# A helical minibinder on a nonpolar face of a glycosyltransferase

The binder covered a largely helical surface of a glycosyltransferase from *Ligilactobacillus salivarius*. Leucine, isoleucine and aromatic side chains made up most of this face, with histidine and arginines among them. The structures and binding outcomes described here were computed, and none came from an assay.

Target sequence, possibly a single domain of the enzyme: MKILFVNNGLAGGGVEKLLNDMLPLINESGNYCELLILFDDDAKYLESLRNNGVKVQIVPKKIYNKGHFQRILYIMNYIKNNDFDIVHANEFPLIYYCSIIKTILGKKMPKLVMTEHNTDNRRRHIKLSRPLEKLIYRNYDKVTSISDKVQEVLLDWLRPNDRDKYVVVYNGIAAENFRNSKPYERSDLVPEISEKDKLLCVIGSLTEQKNYFLC

Starting minibinder, 69 residues: MSDEEILQFGVEVVQDFIQMFEYFNVKPPKDVLEALKEFLEEFLEEFEDSDGAPIARELLEIIEEALKK

The two are predicted to dock like this:
Amino acid sequence: MKILFVNNGLAGGGVEKLLNDMLPLINESGNYCELLILFDDDAKYLESLRNNGVKVQIVPKKIYNKGHFQRILYIMNYIKNNDFDIVHANEFPLIYYCSIIKTILGKKMPKLVMTEHNTDNRRRHIKLSRPLEKLIYRNYDKVTSISDKVQEVLLDWLRPNDRDKYVVVYNGIAAENFRNSKPYERSDLVPEISEKDKLLCVIGSLTEQKNYFLC
Amino acid sequence: MSDEEILQFGVEVVQDFIQMFEYFNVKPPKDVLEALKEFLEEFLEEFEDSDGAPIARELLEIIEEALKK
């Protein structure tokens, strides 16, 4: 399975630490993953990821500085020129960018997945943003949430027709055990979830407490 | 960041959709156009005097014309 992860950067936040810990393990699992980042300013984990065999692609600074449209074009062309099975988006504004790309590519888009890391965000306090948020989230094939509370708030906000794609990933214990060098088999995570969903479960577990500063 | 500033980002997202449809010569899905229209109509009702209102009106005209096809 070939997975593209997209993230804002690698500057040492909780999501970035999670990617650094987990992406090499995905490669060791007999799958393949890459990371695409919008910028490399203060990219604390860049060398670590590359030394552990993870390809990290960076949006050129001249393209980033041209604004949203050029960033979306770059990411779309990267997806089109590579044969990914899954694209995984972690953060705003990337969840918007990937949804726009899905609308243009349609059936040509890989399976599009996101993880909701935040218990709250400013957009959910503004009712006028709701129609746009509903459109953005509608394009995702799977939407994972790091807790029951995160998912409850999200579903109350979006009130989507396609609730089956919204999955809670509880397994912060698995992530903490892994970081503490405890042996952990993927089959112990969530027995009802596919192999692809197990990889996403590990991501959700690792982001639990350390992502609060991103809110 | 004010509510107006957050919603002006939403207008930029609508603009990005429209620019991408035009750039790639993609026929916009009707349900996408209707969602974008709903956002712009609510934005203009609340913020008709904002810096984003002129572009929101232009985008709304484009969307309404596309929905007639």

The binder's first helix ran along the target from Arg122 and Ile126, across Tyr96 and Ile100, to Phe69 and Leu73. Its second helix lay against the target's stretch from Leu128 to Arg138. Each variant was made from the best design so far and compared with it.

## 1. Glutamate 46 to valine

Glu46, in the binder's second helix, rested on target Leu128. With valine there, predicted affinity was similar to that of the starting design, which was retained. Valine touched the same leucine, suggesting that either side chain offered enough nonpolar surface.

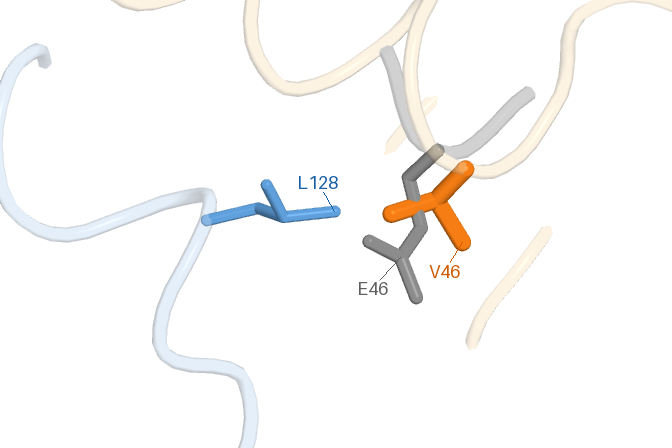
Glutamate 46 to valine beside Leu128, with the old side chain gray, the new one orange and the target's residues blue. These views use one predicted model apiece and draw its polar contacts as dashes; the text counts only contacts that most of the models share.

## 2. Aspartate 16 to glutamate and valine 32 to serine

In the first helix, Asp16 touched target Ile72; in the second, Val32 met target Leu135. The pair of replacements was expected to weaken binding and was not kept. Glu16 reached target His68 and Phe69 as well, hydrogen-bonding to the latter's backbone, but Ser32 only grazed the target. Lost nonpolar contact or a larger charged group near Ile72 could each have been responsible.

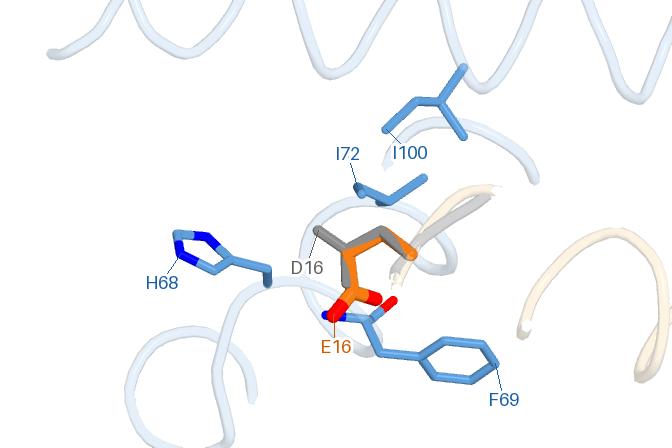
Aspartate 16 to glutamate, with target His68, Phe69, Ile72 and Ile100.

## 3. Methionine 20 to leucine

Met20, in the first helix, lay among target Phe69, Ile72, Leu73, Met76, Ile100 and Ile104. The leucine variant showed improved binding in the prediction and became the best design so far. Leucine gave up Met76 and Ile100 but held the rest, while binder Phe9 gained target Pro93 and binder Asp16 hydrogen-bonded to target His68. A compact, less flexible hydrocarbon may have fitted this patch better.

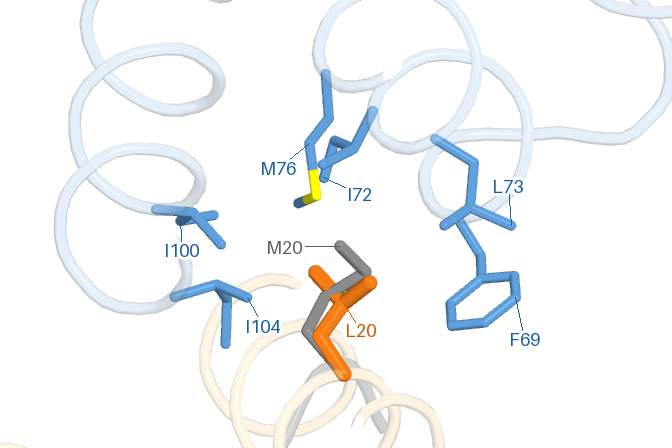
Methionine 20 to leucine, with target Phe69, Ile72, Leu73, Met76, Ile100 and Ile104.

## 4. Isoleucine 6 to tyrosine and leucine 20 to tyrosine

Ile6, early in the first helix, contacted target Arg122, Arg123 and Ile126, while Leu20 met target Phe69, Ile72, Leu73 and Ile104. The computed verdict on the two tyrosines was greatly reduced binding, and they were discarded. The binder could not be placed reliably on the target. A bulky ring may have crowded either site.

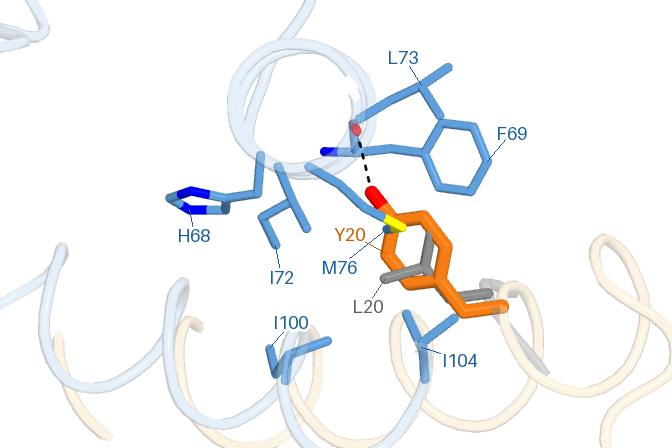
Leucine 20 to tyrosine, with nearby target residues including Phe69, Ile72, Leu73 and Ile104.

## 5. Tyrosine 23 to phenylalanine

Tyr23, late in the first helix, leaned on target Phe69 and Leu73. After its replacement by phenylalanine, the binder was predicted to bind much more loosely, so tyrosine stayed. The new ring touched Phe69 alone, and the hydrogen bond to target His68 passed from binder Asp16 to Glu12. These modest shifts did not explain so large an effect from removing a hydroxyl group.

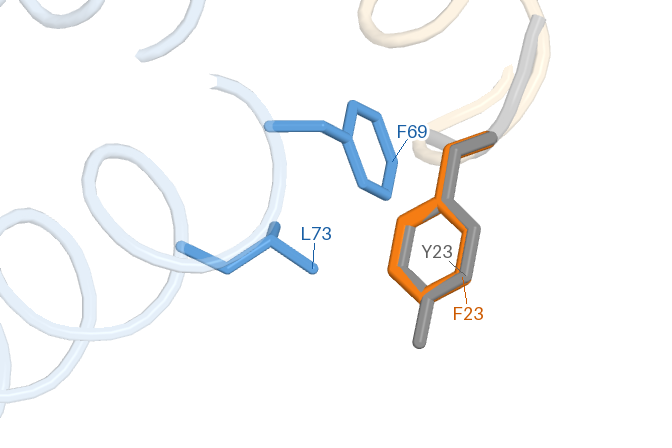
Tyrosine 23 to phenylalanine, with target Phe69 and Leu73.

## 6. Phenylalanine 24 to tryptophan

The binder's neighboring Phe24 sat against target Leu73, Met76 and Ile104. With tryptophan, predicted affinity was far lower than for the best design so far, and the variant was dropped. Tryptophan kept those partners and reached target Lys80, while target His68 again switched to binder Glu12. The larger ring may have disturbed the seating of the helix despite its wider reach.

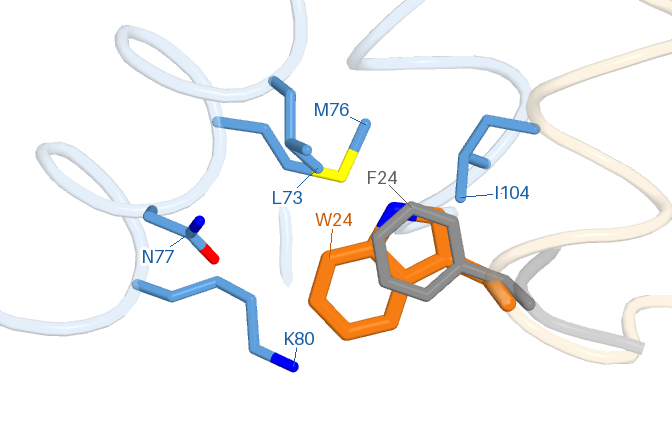
Phenylalanine 24 to tryptophan, with target Leu73, Met76, Asn77, Lys80 and Ile104.

## 7. Phenylalanine 9 to histidine and leucine 36 to isoleucine

Phe9, in the first helix, nestled among target His68, Phe92, Pro93 and Tyr96; Leu36, in the second, touched target Leu135. Together the replacements were expected to make binding much weaker, and neither was kept. No dependable arrangement of the complex emerged. Polar histidine may have suited the ring-lined site poorly, although isoleucine's branching near the backbone could also have interfered.

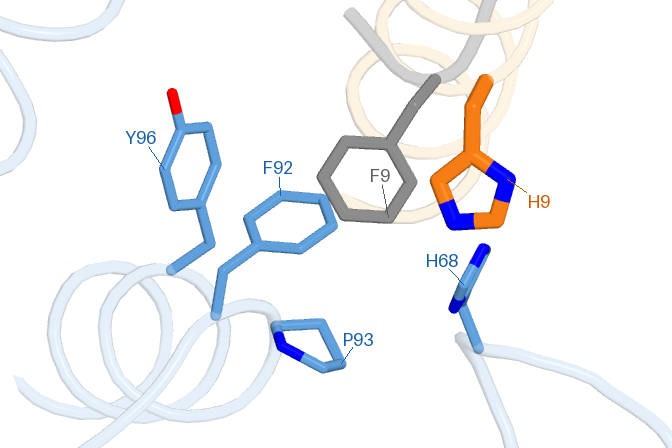
Phenylalanine 9 to histidine, with target His68, Phe92, Pro93 and Tyr96.

## 8. Aspartate 3 to serine and isoleucine 6 to valine

At the start of the first helix, Asp3 touched target Ile126, and Ile6 touched target Arg122, Arg123 and Ile126. The serine and valine variant showed reduced binding in the model and was set aside. Both smaller residues kept the same partners. Removing a negative charge near the arginines, or trimming nonpolar surface, might have accounted for the decline.

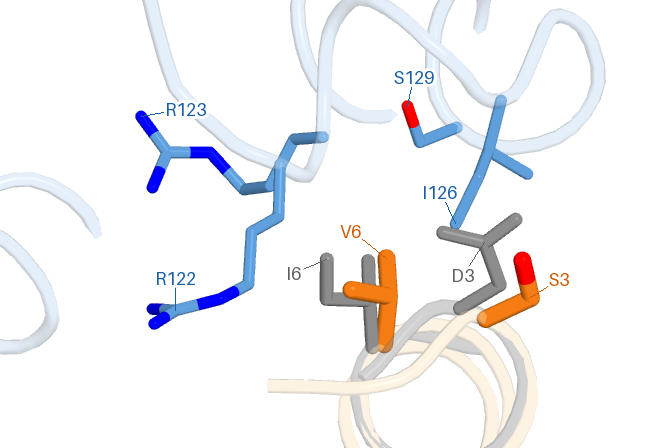
Isoleucine 6 to valine and aspartate 3 to serine, with target Arg122, Arg123, Ile126 and Ser129.

## 9. Aspartate 3 to tryptophan

The same Asp3, beside target Ile126, was replaced on its own. The predicted verdict on tryptophan was sharply reduced binding, and aspartate remained. The position of the binder became uncertain. This arginine-rich corner perhaps preferred a small acid to a large neutral ring.

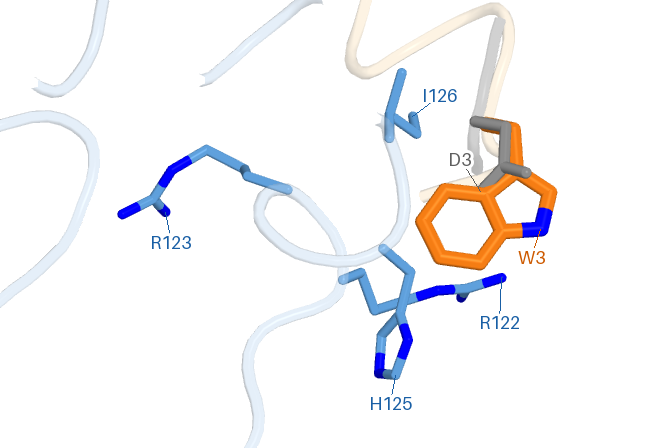
Aspartate 3 to tryptophan, with target Arg122, Arg123, His125 and Ile126.

## 10. Aspartate 31 to tryptophan

Asp31, in the second helix, formed a salt bridge with target Arg138. After the change to tryptophan, the binder was predicted to bind more loosely, so the acid was retained. The ring lay against target Leu135 and Arg138, but that contact apparently did not repay the lost charge pair. Binder Asp16 also lost its hydrogen bond to target His68, and binder Tyr23 left target Leu73.

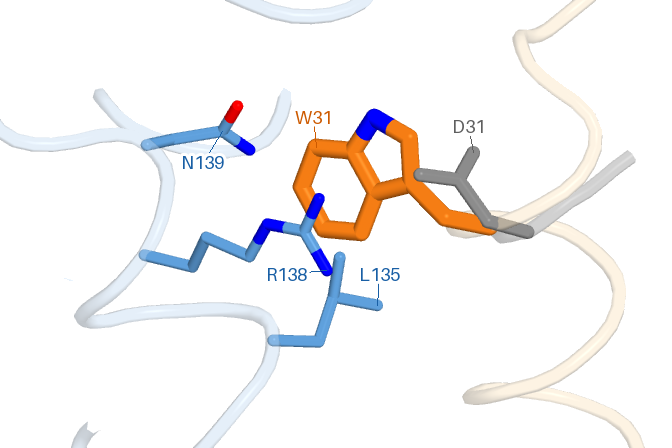
Aspartate 31 to tryptophan, with target Leu135, Arg138 and Asn139.

## 11. Valine 13 to glutamine and leucine 20 to glutamate

Within the first helix, Val13 met target Tyr96 and Leu132, and Leu20 occupied the patch around target Ile72 and Leu73. With glutamine and glutamate, computed affinity was far lower, and the variant was rejected. It yielded no trustworthy binding geometry. Burying polar groups, especially a charged one, among hydrocarbons is costly, though the share of each replacement was unresolved.

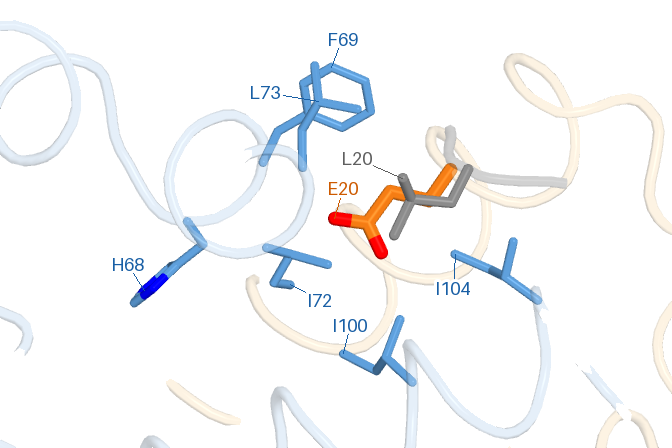
Leucine 20 to glutamate, with target His68, Phe69, Ile72, Leu73, Ile100 and Ile104.

## 12. Aspartate 3 to serine and glutamine 19 to glycine

Asp3 bordered target Ile126, and Gln19, farther along the first helix, rested on target Phe69. There was reason to expect weaker binding from this pair, which was not adopted. Serine still met Ile126, but glycine scarcely reached Phe69, and binder Tyr23 lost that ring too. Binder contacts with target His68 also fell away. Glycine may have loosened the helix, although serine 3 had also appeared in an earlier unfavorable variant.

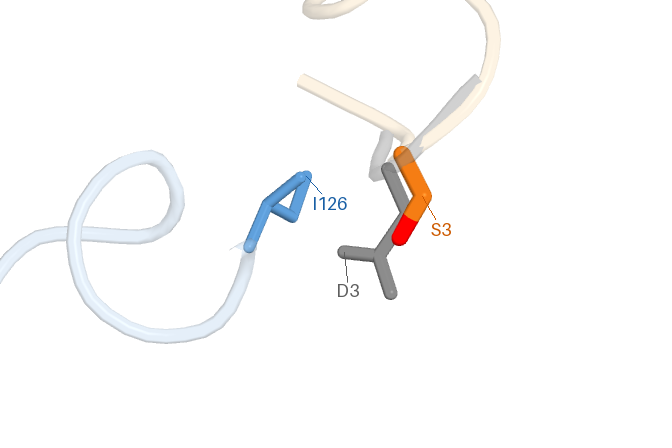
Aspartate 3 to serine, with target Ile126.

## 13. Phenylalanine 17 to glutamine

Phe17, midway along the first helix, spanned target Ile100, Thr103, Leu135 and Ile136. The glutamine variant showed greatly reduced binding in the prediction and was discarded. Glutamine touched Ile100 and hydrogen-bonded to Thr103, but reached neither Leu135 nor Ile136. A hydrogen bond was probably a poor substitute for a ring bridging nonpolar parts of the target.

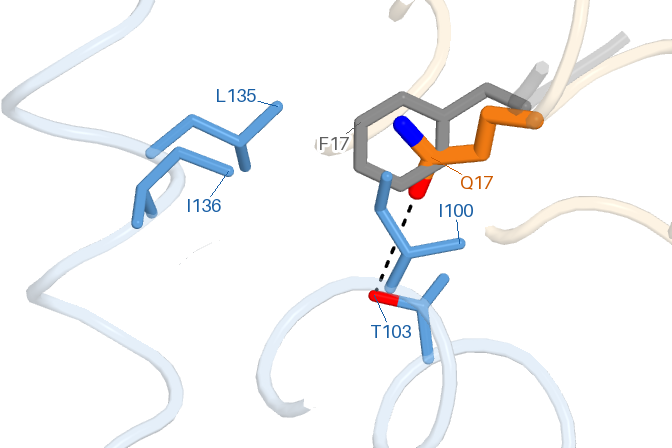
Phenylalanine 17 to glutamine, with target Ile100, Thr103, Leu135 and Ile136.

## 14. Glutamine 19 to phenylalanine

Binder Gln19, lying against target Phe69, was this time replaced alone. The modelled verdict on phenylalanine was much reduced binding, so glutamine stayed. The ring still met Phe69, but binder Leu20 lost target Ile72, and target His68 switched from binder Asp16 to Glu12. The rigid side chain may have nudged the helix out of place.

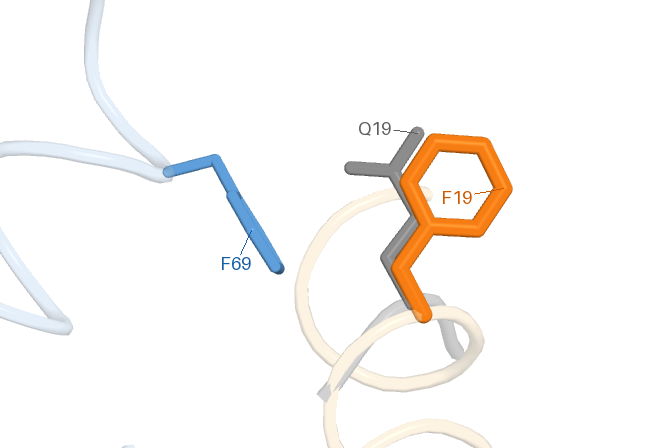
Glutamine 19 to phenylalanine, with target Phe69.

## 15. Aspartate 16 to threonine

Asp16, in the first helix, touched target Ile72 and hydrogen-bonded to target His68. After its replacement by threonine, the binder was predicted to bind much more tightly, making this the best design so far. Threonine only brushed target His68, Phe69 and Ile72, and binder Glu12 took over the hydrogen bond. That handover had also occurred in unfavorable variants, so it could not alone explain the gain. Removing a charge beside nonpolar residues was a more plausible cause, consistent with the earlier glutamate variant.

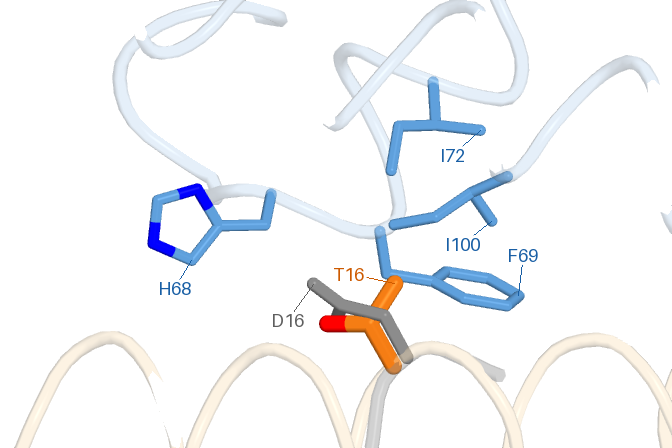
Aspartate 16 to threonine, with target His68, Phe69, Ile72 and Ile100.

## 16. Glycine 10 to glutamine and glutamate 42 to leucine

Gly10, in the first helix, made only glancing contact with target Leu132, while Glu42, in the second, lay on target Leu128. With both replacements, predicted affinity was higher, and the variant became the best design so far. Gln10 pressed against target Tyr96 and Leu132 and hydrogen-bonded to the tyrosine. Leu42 covered target Leu128 and Pro131, and binder Phe9 gained target Tyr97. Filling a gap, steadying the helix and matching leucine with leucine could all have helped, but neither replacement was tested alone.

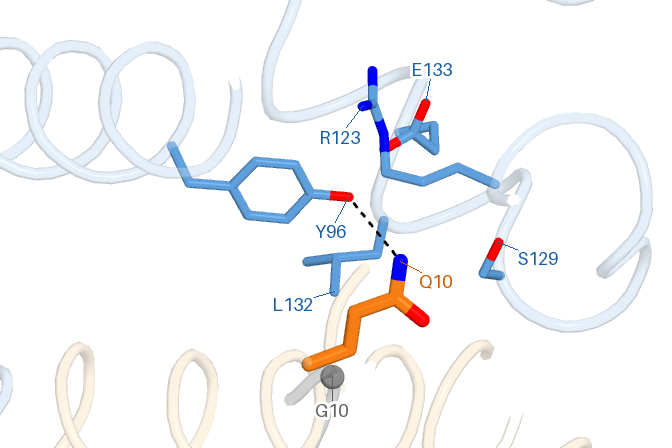
Glycine 10 to glutamine, with target Tyr96, Arg123, Ser129, Leu132 and Glu133.

## 17. Valine 13 to alanine

Val13, in the first helix, touched target Tyr96. Alanine was expected to make binding neither stronger nor weaker, and valine was retained. The methyl group only skimmed target Tyr96 and Ile100, while binder Val14 gained target Leu132 and binder Thr16 gained target Phe69. These neighbors may have compensated for the smaller side chain.

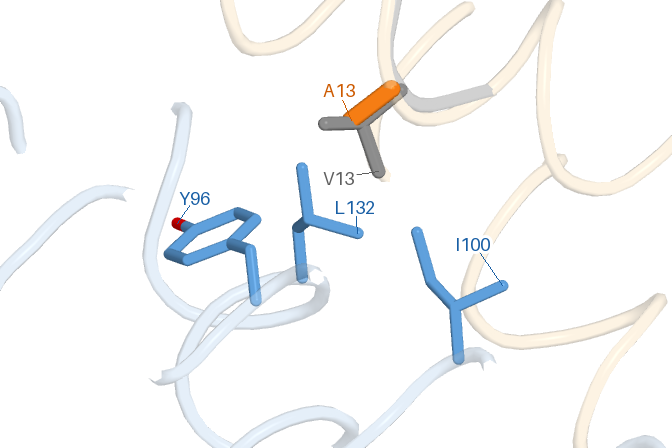
Valine 13 to alanine, with target Tyr96, Ile100 and Leu132.

## What the target asked of a binder

The best design overall was variant 16, which carried methionine 20 to leucine, aspartate 16 to threonine, glycine 10 to glutamine and glutamate 42 to leucine. Its interface was modelled with confidence, and it was predicted to bind far better than the starting design.

Final sequence: MSDEEILQFQVEVVQTFIQLFEYFNVKPPKDVLEALKEFLELFLEEFEDSDGAPIARELLEIIEEALKK

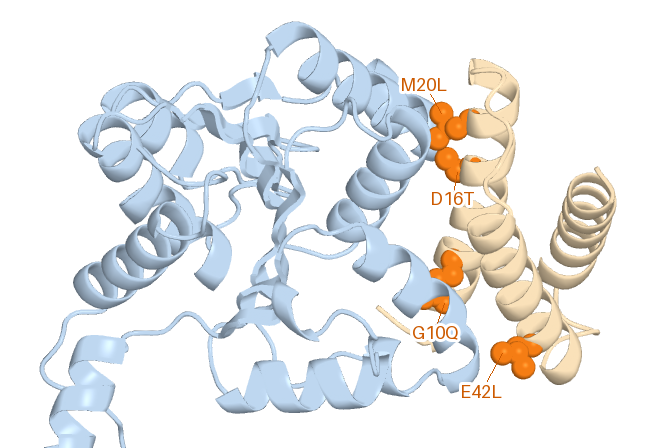
The whole final complex, with the target pale blue, the binder pale orange and the side chains that differ from the start as orange spheres.

The predictions favored a well-fitted nonpolar strip along the binder's first helix. Phe17 bridged target Ile100 and Leu135, Leu20 sat by target Ile72 and Leu73, and Tyr23 and Phe24 covered the area around target Leu73. Binder Phe9 filled the ring-lined site at target Tyr96 and Ile6 met target Ile126, though both were varied only in pairs. In the second helix, Val32 and Leu36 covered target Leu135.

Around this strip, the predictions favored small, neutral threonine at binder position 16, glutamine at 19, and the combination of Gln10 and Leu42. They also favored keeping Asp3 and Asp31, which formed salt bridges with target Arg122 and Arg138 in the final model. Position 13 accepted valine or alanine, and position 46 glutamate or valine.

The changes to avoid, by these predictions, were polar residues in place of the central nonpolar ones, larger rings at binder positions 3, 19, 24 or 31, and removal of the Tyr23 hydroxyl. Suitable size and polarity appeared to matter more than reaching additional target residues.